# Reading a binder's interface one mutation at a time

The target is the putrescine-binding periplasmic protein from Pseudomonadota.

Target sequence: MKKKSILLITTMLASLAASASDKVVNVYNWSDYIDPAAIKQFEKETGIKVNYDVYDSNEILEAKLMAGGSGYDVVVPTGSFLERQAKAGIYAQIDKNNLSNYNNIDKAMAGKMALHDPGNKHSVPYTWGTIGLGINTDMVKARLGDVELNSLDLIFKPEVAAKLADCGIGILDSPAEVMSIALNYAGLDPNSESDKDLKATKAMIKKARPHYKYFDSSRLIADLANGDICVALGYNGDMLQANSRASEAGQGVKVEYLIPKEGTIAWFDMMAIPADAPHKKEAYAFINFILKAETGAGISNYVYYAVANEAATKFVNDDIKSNIGIYPVGETKENLFSQLAHTSRFDRKLTRAWTQIKTGR

Starting binder, the first working design: RYYFSRYGPYAEYFVDYLRDYFAYKYRDEFRDYRSEEVRNSELGQILRAFLDYYRNRYGPDSPEYLDLLRKFGLR

Predicted structure:
């Protein structure tokens, strides 16, 4: 004889299941930019479901946010884009009292981020890194000999780039970043908006352009890992991820990331909360979770980018923490420069110049 | 009402930058906008936001709106 007690147990189980499904956080981040295990752990610890969508450019993110009503609670713009977006009122001010782990942030790096976000009012650090040379060491040495490989001569000096054309040179399709790096290589201000400097730098790149296989931001990891290119200009973590993939494939491909001795960009990806975010409480819970020491280290270990989380350092894998391409020191670190937001007038000139470089016109 | 303008006149200044970026990079994808797949995609949503902004800001017969259609390959 079945008793009503079984019915009560079933009712209670249904009530618990319904309660567990009510909280969400909508995260919009770069592809391949979080360890999936971190998402599962956050959901387990908080009972908050993560809806996780990805984008592949700052411009797609910006268009989505400026259209309004995106529904996202946490987004991860790059500092130069956040700089103009915060001025436009796209982001809520961060109430740091809602972030119990805020003091885990490296204060010196927070100071550098304040160049983009005065007072750190609208952002919390996620990752930082550089743009540099991903190289297949064996293929490059076979063509150039046993020379120092940490120079932008590999891509900007035509006679050197010509020797590498047959194994392939891939260039990140990011006009602002590549032009700033090229300006600095030419001995010019990487943040110059002068017509003279733009013209000179465009001419310099165009001389090496015939030796480039392509401009593309999404192919570099796979093509380096497969040996389809031997040199890339790209993000440090992507180049190191290419080496990890090459090692797993076991085909003898090795990829090294080198910070150019001439200097390059130090960039910051920052967590921000859209002003119209529907779940701000859950957004703070997510950001605070990312700021946990173990979580921050787990992100660095997964993506091969540095984190501005001082407490995370002791949990970062030794091979990552000691890698100067991820955590640079000395003169390599001193030669890094910040890329500031451009005026819209210069961005239009830059886009036109970039089109001319890419087409060879 | 005007999605891009809700963030003030500073944001309106950057709308032209984004228009030129998307026109250059995605003109071919926008040309397929009539397909239900493209209309429902992320790029289709962005295209709709531009069309709504320019139409509401300038009017459907305005030189600005017609120029937008031409830049996006919809003309």
């Amino acid at each position: 004889m079945k008793k009503k007690s079984i019915l009560l147990i079933t009712t209670m189980l249904a009530s618990l299941a319904a309660s567990a499904s009510d909280k969400v956080v909508n995260v919009y981040n770069w592809s391949d930019y979080i360890d999936p295990a971190a998402i599962k752990q956050f959901e387990k610890e908080t009972g908050i479901k993560v809806n996780y969508d990805v984008y592949d450019s700052n411009e797609i993110l910006e268009a989505k946010l400026m259209a309004g009503g995106s529904g996202y609670d946490v987004v991860v713009p790059t500092g130069s884009f956040l700089e103009r977006q915060a001025k436009a009122g796209i982001y809520a001010q961060i109430d740091k009292n809602n972030l119990s782990n805020y003091n885990n942030i490296d204060k010196a790096m927070a100071g550098k981020m304040a160049l983009h976000d005065p007072g750190n009012k609208h952002s919390v650090p996620y990752t930082w890194g550089t743009i540099g040379l991903g190289i297949n060491t064996d293929m490059v040495k076979a063509r150039l000999g046993d020379v120092e490989l940490n120079s932008l001569d590999l891509i900007f000096k035509p006679e050197v780039a010509a020797k590498l054309a047959d194994c392939g040179i891939g260039i990140l399709d990011s006009p602002a970043e590549v032009m700033s790096i090229a300006l600095n290589y030419a001995g010019l201000d990487p943040n110059s908006e002068s017509d003279k400097d733009l013209k000179a730098t465009k001419a310099m790149i165009k001389k090496a352009r015939p030796h480039y296989k392509y401009f593309d931001s999404s192919r570099l990891i796979a093509d380096l890992a497969n040996g389809d290119i031997c040199v890339a200009l790209g993000y440090n973590g992507d180049m190191l991820q290419a080496n990890s993939r090459a090692s797993e494939a076991g085909q003898g491909v090795k990829v090294e990331y080198l910070i150019p001795k001439e200097g390059t960009i130090a960039w910051f990806d920052m967590m921000a909360i859209p002003a119209d975010a529907p779940h701000k409480k859950e957004a703070y819970a997510f950001i605070n979770f990312i700021l946990k020491a173990e979580t921050g280290a787990g992100i660095s270990n997964y993506v091969y980018y540095a984190v501005a989380n001082e407490a995370a350092t002791k949990f970062v894998n030794d091979d990552i923490k000691s890698n100067i391409g991820i955590y640079p020191v000395g003169e390599t670190k001193e030669n890094l420069f910040s890329q500031l937001a451009h005026t819209s007038r210069f961005d239009r000139k830059l886009t036109r110049a970039w089109t001319q470089i890419k087409t060879g016109r | 009402r005007y999605y891009f303008s809700r963030y003030g006149p500073y944001a309106e200044y950057f709308v032209d930058y984004l228009r030129d970026y998307f026109a250059y990079k995605y003109r071919d994808e926008f040309r397929d906008y009539r397909s239900e797949e493209v209309r429902n995609s992320e790029l289709g949503q962005i295209l709709r936001a531009f069309l709504d902004y320019y139409r509401n800001r300038y009017g459907p017969d305005s030189p600005e709106y017609l120029d937008l259609l031409r830049k996006f390959g919809l003309r």

Every structure and every outcome below is computed, not measured: each effect comes from comparing how a structure prediction model rates the interfaces before and after a change.

## Round 1: L to F at position 18, E to V at position 42

Is predicted binding to the target preserved, improved, or reduced following L to F at position 18 together with E to V at position 42?

Result: Reduced, by a large margin. The working design stays as it was.

In the working design, L18 on the binder's first helix packs against target E59, E62 and A63. On the second helix, E42 hydrogen-bonds to target Y28 and forms a salt bridge with target K64. The model finds no reliable placement for the double mutant, so its contacts can't be read. V42 cannot pair with K64's charge, which may contribute, but the round doesn't separate the two mutations.

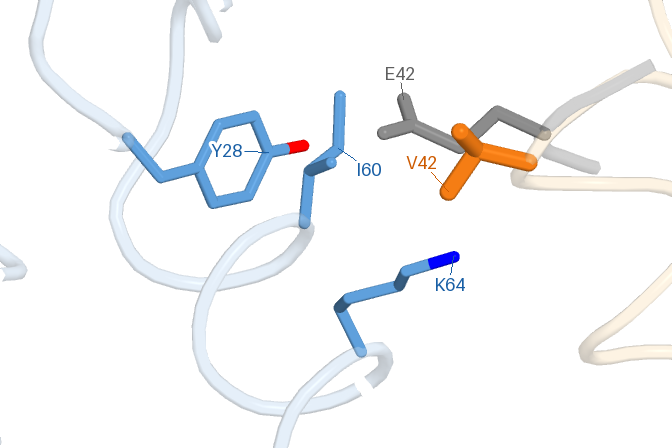
E to V at position 42, with the old side chain in gray, the new one in orange and target residues Y28, I60 and K64 in blue. Dashes in these pictures mark polar contacts in a single prediction; the discussion ignores those that don't recur across predictions.

## Round 2: Y to I at position 17

Could I trouble you to assess whether Y to I at position 17 is predicted to make this a better or a worse binder?

Result: A much worse binder, by prediction. The mutation is not kept.

Y17, on the first helix, hydrogen-bonds to target E59 and packs against E59, R84 and D347. Isoleucine has no ring and no hydroxyl, so it cannot make that hydrogen bond, a likely part of the loss. The variant's own pose is too uncertain to interpret.

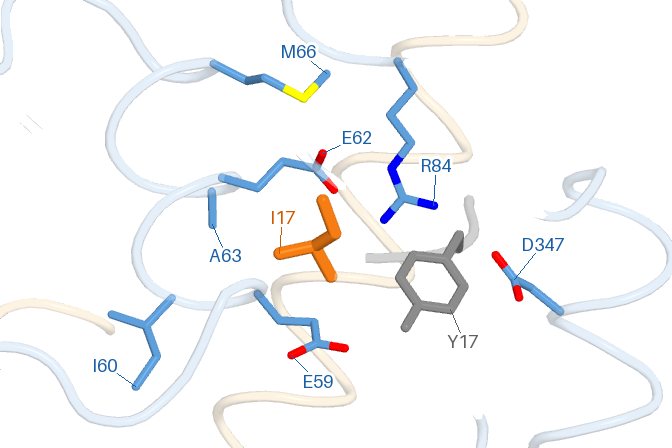
Y to I at position 17, laid onto the earlier design's pose, near target residues E59, R84 and D347.

## Round 3: Y to F at position 3, I to L at position 46

After Y to F at position 3 and I to L at position 46, is the binder predicted to bind the target more or less avidly?

Result: Less avidly, it seems. Neither mutation is carried forward.

Y3 sits in the binder's opening loop against target A67 and G68; F3 leans on M66 and A67 instead. On the second helix, L46 keeps I46's contact with target A63. Elsewhere, binder Y21 even gains a hydrogen bond to target S57. These contacts don't explain the drop.

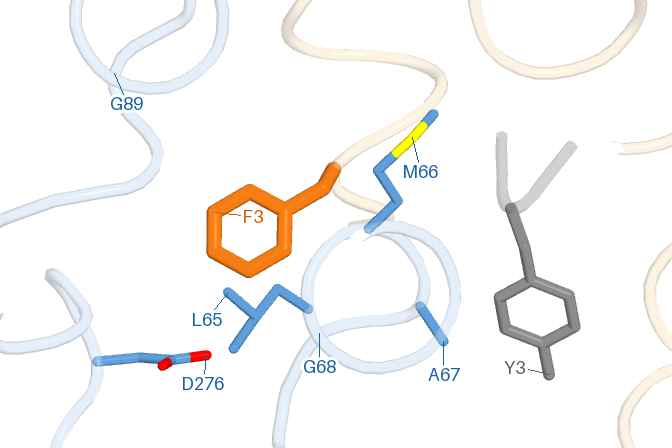
Y to F at position 3, with the old binder laid onto the new pose, near target residues M66, A67 and G68.

## Round 4: F to M at position 14

I'm sorry to bother you, but could you say whether F to M at position 14 is predicted to be a favourable change for binding the target?

Result: Yes, favourable. M14 joins the working design.

F14, on the first helix, packs only against target R84. M14 keeps that contact and adds E62, M66, Q85 and A88, while neighbouring Y17 now also packs against target F81. Methionine's slim, flexible side chain probably settles among these residues more easily than a rigid ring. As the only mutation here, it earns the credit.

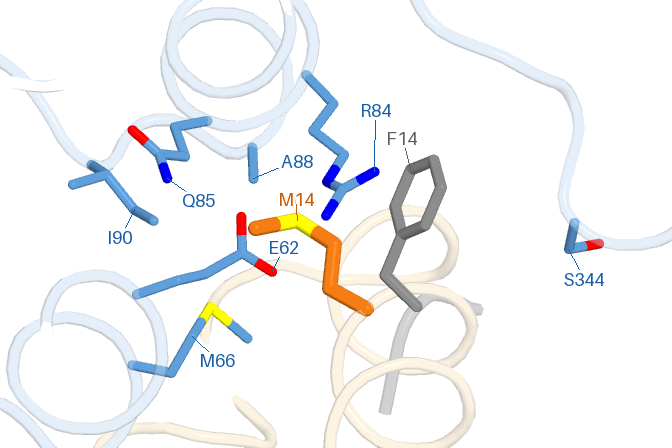
F to M at position 14, near target residues E62, M66, R84, Q85 and A88.

## Round 5: Y to L at position 7, Y to W at position 10, A to I at position 11

What do Y to L at position 7, Y to W at position 10 and A to I at position 11 do to the binder's predicted affinity for the target?

Result: They lower it. The working design is unchanged.

All three sit in the opening loop. L7 gives up Y7's packing on target G89 and I90, though it touches M66 and R84. W10 leaves K87 and A88 for R84, T343, S344 and D347, with a hydrogen bond to D347. I11, like A11, only grazes M66. The whole pose shifts: M14 loses R84 and Q85, and Y17 loses its hydrogen bond to E59. The new tryptophan contacts probably don't repay those losses.

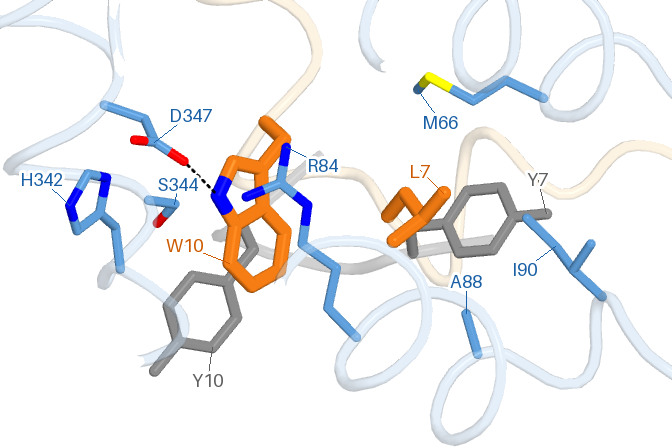
Y to L at position 7 and Y to W at position 10, with the old binder laid onto the new pose, near target residues M66, R84, A88, S344 and D347.

## Round 6: V to I at position 15, D to E at position 16, D to G at position 32

Is predicted binding to the target preserved, improved, or reduced following V to I at position 15, D to E at position 16 and D to G at position 32?

Result: Improved. All three mutations are carried forward.

On the first helix, V15 just grazes target M66, while the larger I15 packs against it. D16 has no steady partner, whereas E16 forms a salt bridge with target R348, perhaps because its side chain is longer. Position 32, in a loop, touches nothing on the target either way. The three arrive together, so their shares remain unknown.

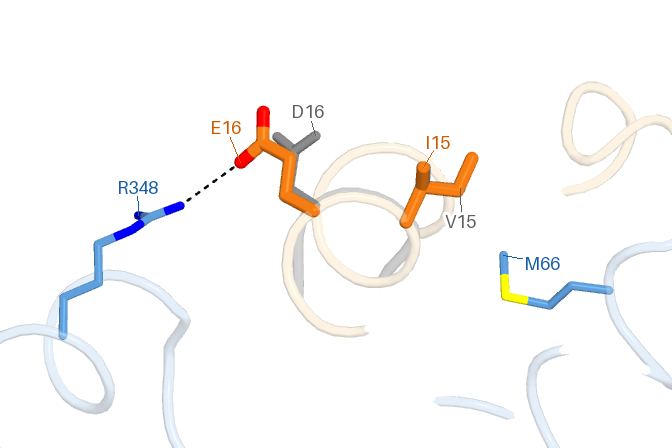
V to I at position 15 and D to E at position 16, near target residues M66 and R348.

## Round 7: Y to H at position 3, Y to I at position 7, L to I at position 18, F to W at position 22

Could I trouble you to assess whether Y to H at position 3, Y to I at position 7, L to I at position 18 and F to W at position 22 are predicted to make a better or a worse binder?

Result: A much worse binder, by prediction. None of the four is kept.

Before the change, Y3 lightly touches target M66 and A67. Y7 hydrogen-bonds to the backbone of L65 and packs on M66, A88 and I90. On the first helix, L18 covers E59, E62 and A63, and F22 covers E59, I60 and A63. The mutant has no trustworthy pose. Tryptophan may be too bulky for position 22, but four simultaneous mutations leave the cause open.

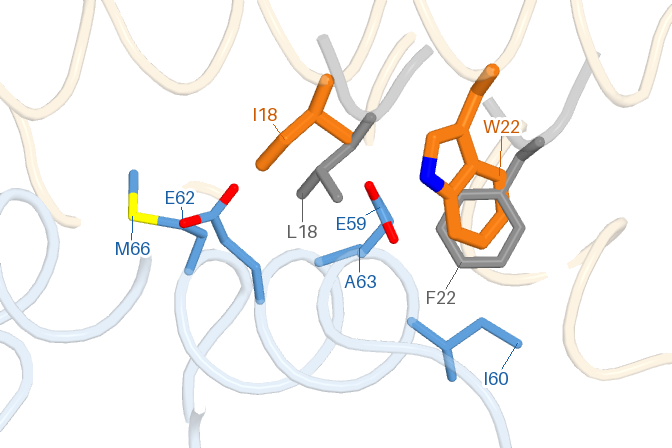
L to I at position 18 and F to W at position 22, near target residues E59, I60, E62 and A63.

## Round 8: F to D at position 22

After F to D at position 22, is the binder predicted to bind the target more or less avidly?

Result: Far less avidly, it seems. F22 stays.

Here position 22 is tested alone. F22 packs against target E59, I60 and A63. Aspartate replaces a greasy ring with a negative charge, which likely suits neither the hydrophobic I60 and A63 nor the like-charged E59. The model offers no confident pose for the mutant.

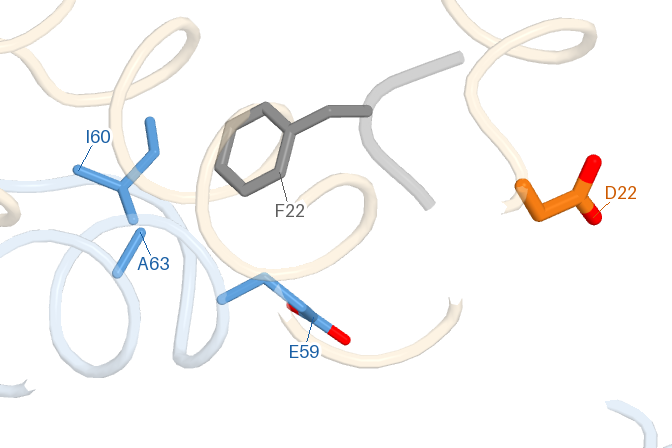
F to D at position 22, laid onto the earlier design's pose, near target residues E59, I60 and A63.

## Round 9: Y to R at position 10, Y to W at position 17, Y to I at position 21, E to V at position 42

I'm sorry to bother you, but could you say whether Y to R at position 10, Y to W at position 17, Y to I at position 21 and E to V at position 42 are predicted to be favourable for binding the target?

Result: No, unfavourable. The working design holds.

R10 nearly loses target K87 and drops A88. W17 trades its hydrogen bond to E59 for one to D347, and I21 still packs on E59. V42 gives up the hydrogen bond to target Y28 and the salt bridge with K64. Binder Y26 gains packing on I60, and Q45 a hydrogen bond to K64. The lost charge pairing at position 42 may weigh most, though the mutations aren't separated.

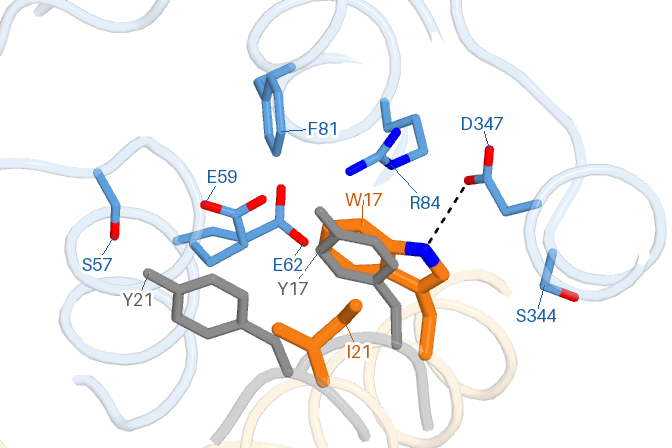
Y to W at position 17 and Y to I at position 21, near target residues E59, F81, R84 and D347.

## Round 10: F to P at position 4, E to Y at position 42

What do F to P at position 4 and E to Y at position 42 do to the binder's predicted affinity for the target?

Result: They lower it. Neither is kept.

F4, in the opening loop, packs on target M66 and A67; the smaller, ringless P4 only brushes them. Y42 packs on I60 but loses E42's hydrogen bond to Y28 and salt bridge with K64. Binder Y3 gains packing on M66. Reduced hydrophobic cover at position 4 is one plausible cause, and the lost charge pair is another.

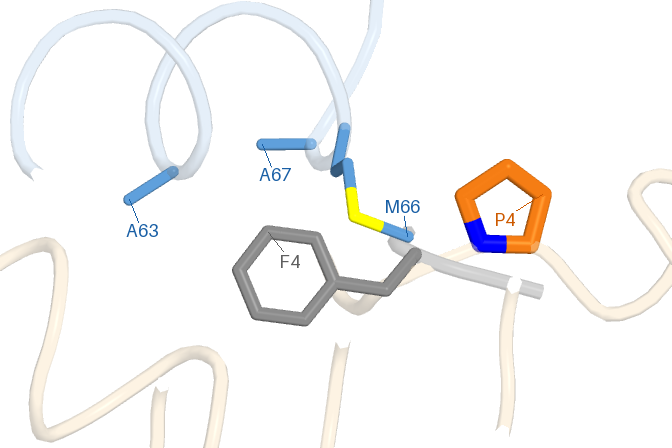
F to P at position 4, near target residues A63, M66 and A67.

## Round 11: Y to E at position 2, Y to F at position 7, Y to S at position 17

Is predicted binding to the target preserved, improved, or reduced following Y to E at position 2, Y to F at position 7 and Y to S at position 17?

Result: Preserved, about the same. The working design does not take them up.

E2 loses Y2's packing on target A67. F7 keeps M66 and I90 but loses A88 and the hydrogen bond to L65's backbone. S17 loses the hydrogen bond to E59 and most of its packing. Binder Y24 gains a hydrogen bond to target D173. So many losses would suggest a decline, and the contacts don't explain why none is predicted.

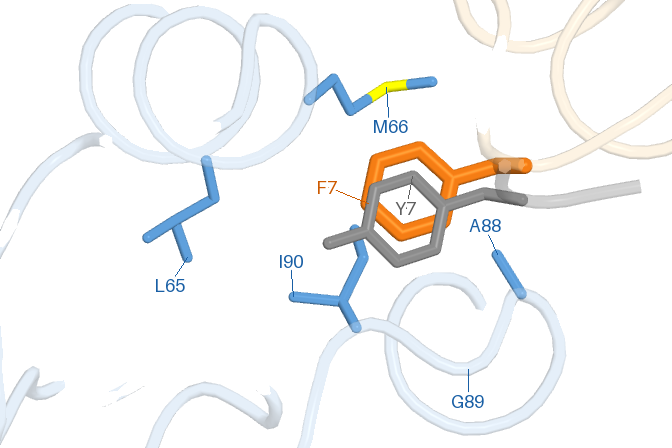
Y to F at position 7, near target residues L65, M66, A88 and I90.

## Round 12: Y to S at position 3, Y to D at position 13

Could I trouble you to assess whether Y to S at position 3 and Y to D at position 13 are predicted to make a better or a worse binder?

Result: A better binder, by prediction. Both mutations are carried forward.

Y3 only grazes target M66 and A67. With S3, the binder's backbone forms a hydrogen bond with the backbone of A67, perhaps because the smaller side chain allows a closer approach. On the first helix, D13 touches S344 more lightly than Y13 did. The round doesn't say which mutation matters more.

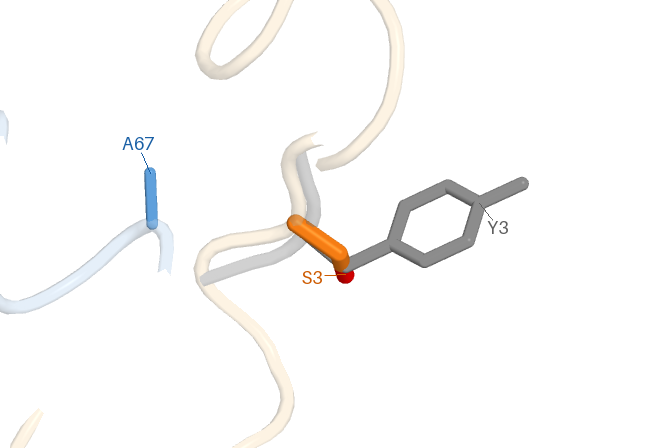
Y to S at position 3, near target residue A67.

## Round 13: P to E at position 60

After P to E at position 60, is the binder predicted to bind the target more or less avidly?

Result: Apparently neither; predicted binding looks about the same. P60 remains.

Position 60 lies in a loop away from the interface, and neither residue touches the target. That distance probably explains the lack of effect.

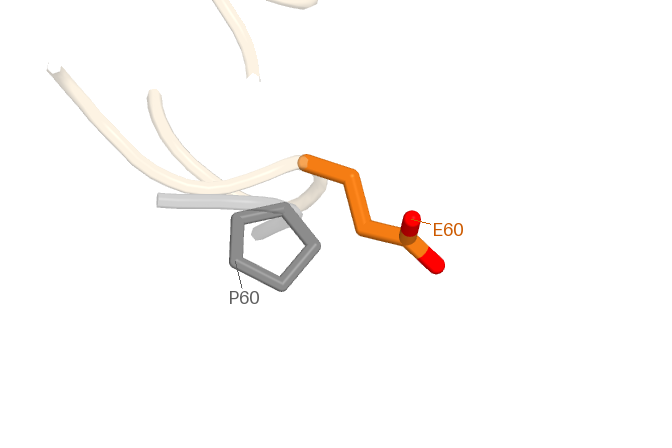
P to E at position 60, with no target residue close enough to be drawn.

## Round 14: R to E at position 1, S to E at position 5, Y to R at position 24, S to T at position 41

I'm sorry to bother you, but could you say whether R to E at position 1, S to E at position 5, Y to R at position 24 and S to T at position 41 are predicted to be favourable for binding the target?

Result: Yes, favourable. All four join the working design.

Direct contacts are slight: E1 grazes target K64 and A67, R24 grazes T351, and positions 5 and 41 touch nothing steadily. Around them, Y2 now packs on A63 and K64, and R6 on A67, while F4 loses A67 and Y10 loses K87 and A88. Swapping a positive charge for a negative one near K64 may help, but the gain belongs to the group.

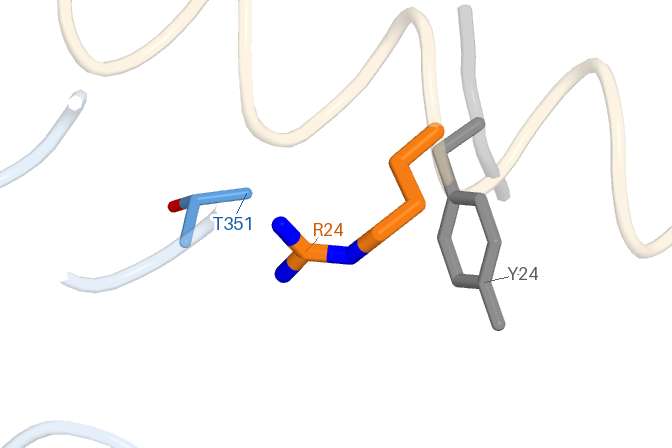
Y to R at position 24, near target residue T351.

## Round 15: E to D at position 1, I to F at position 15, F to A at position 22

What do E to D at position 1, I to F at position 15 and F to A at position 22 do to the binder's predicted affinity for the target?

Result: They lower it greatly. None is kept.

E1 lies near target K64 and A67, I15 packs on M66, and F22 covers E59, I60 and A63. The mutant's pose is too uncertain to compare. Alanine is much smaller than phenylalanine and probably leaves that last patch poorly covered, though the other two mutations may also contribute.

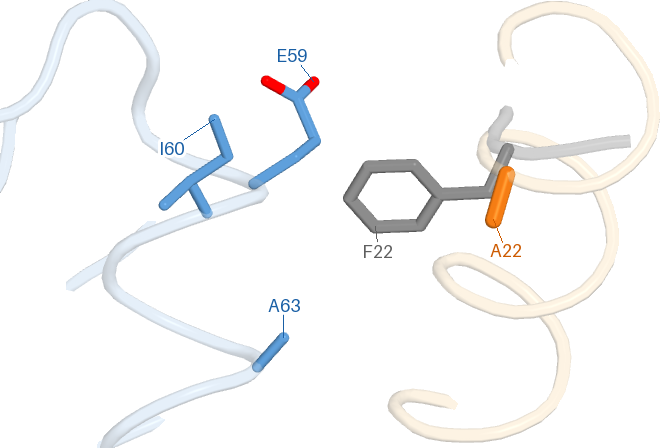
F to A at position 22, near target residues E59, I60 and A63.

## Round 16: L to Q at position 18, D to S at position 20

Is predicted binding to the target preserved, improved, or reduced following L to Q at position 18 and D to S at position 20?

Result: Reduced, by a large margin. The working design stays put.

Q18 keeps target E59 and E62, adds M66 and gains a hydrogen bond to E62. S20 loses D20's light touch on R348. In the opening loop, S3 loses its backbone hydrogen bond with A67, while Y2, F4 and R6 rearrange. The disturbed loop may matter, but the contacts don't fully explain so large a fall.

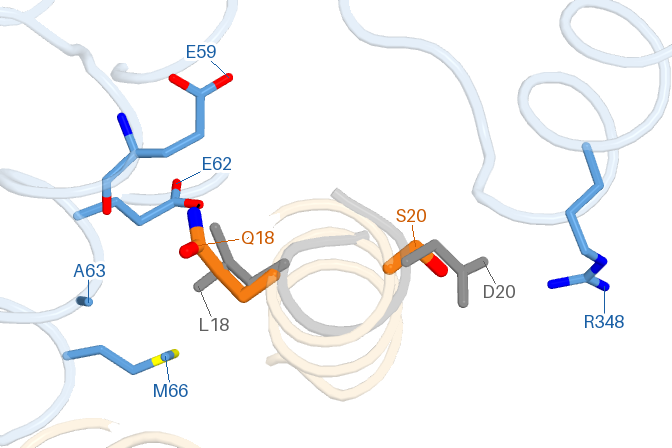
L to Q at position 18 and D to S at position 20, near target residues E59, E62, M66 and R348.

## Round 17: F to V at position 4, F to Y at position 22, E to M at position 42

Could I trouble you to assess whether F to V at position 4, F to Y at position 22 and E to M at position 42 are predicted to make a better or a worse binder?

Result: A much worse binder, by prediction. All three are left out.

F4 packs on target A63 and M66, F22 on E59, I60 and A63, and E42 on I60. The mutant has no dependable pose. V4 offers less hydrophobic surface than phenylalanine, and Y22 puts a polar hydroxyl on a ring that sits in a largely greasy patch. Either could hurt, but the round can't tell them apart.

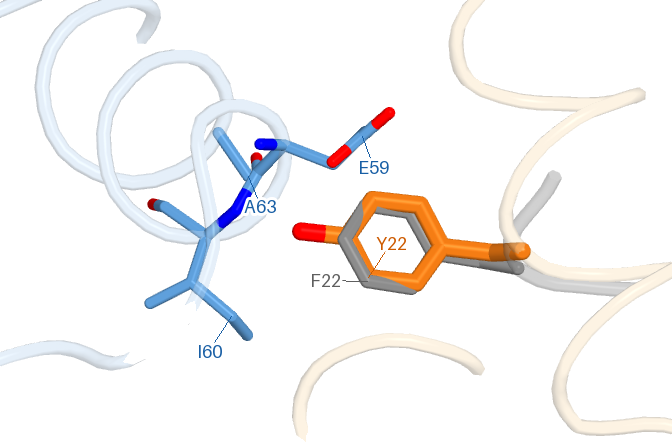
F to Y at position 22, laid onto the earlier design's pose, near target residues E59, I60 and A63.

## The final design

The best design overall is the one completed in round 14, predicted to bind far better than the start.

Final binder: EYSFERYGPYAEDMIEYLRDYFARKYRDEFRGYRSEEVRNTELGQILRAFLDYYRNRYGPDSPEYLDLLRKFGLR

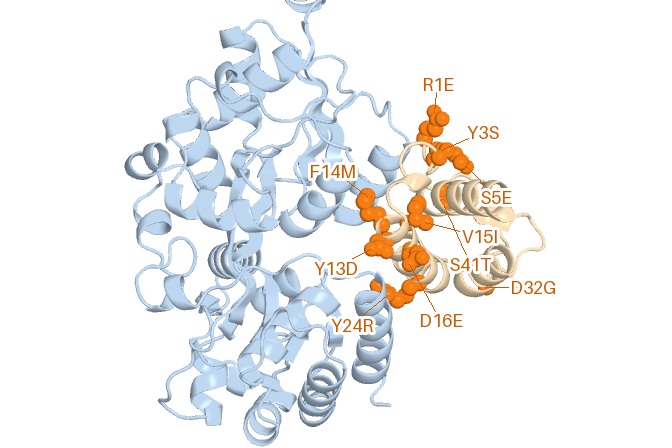
The whole final complex, with the target in pale blue, the binder in pale orange and the side chains that differ from the start as orange spheres.

## What this target wants from a binder

The predictions favor a first helix that lays hydrophobic side chains along target E59, I60, E62, A63 and M66. Position 22 is the clearest case: aspartate alone is enough for a large predicted loss, and tryptophan, alanine and tyrosine all appear in rounds that fall just as far. Phenylalanine is the choice to keep. L18 also looks worth keeping, although its replacements never appear alone.

At position 14, the predictions favor a flexible methionine over phenylalanine, and this gain is isolated. Isoleucine at 15, against M66, and glutamate at 16, facing R348, belong to a round that improves, so their credit is shared. Y17 is best kept: isoleucine alone does great predicted harm, yet serine goes unpunished in a mixed round, so the need for tyrosine isn't absolute.

In the opening loop, an aromatic residue seems to suit positions 4 and 7, while a small serine at 3 accompanies a backbone hydrogen bond to A67. Negative charge near K64 looks reasonable, and E42 is safest left alone, since valine, tyrosine and methionine there all appear in rounds that decline, always with other mutations.

What to avoid, on these predictions, is a charge in the patch around I60 and A63, or new contacts bought by shifting the whole pose.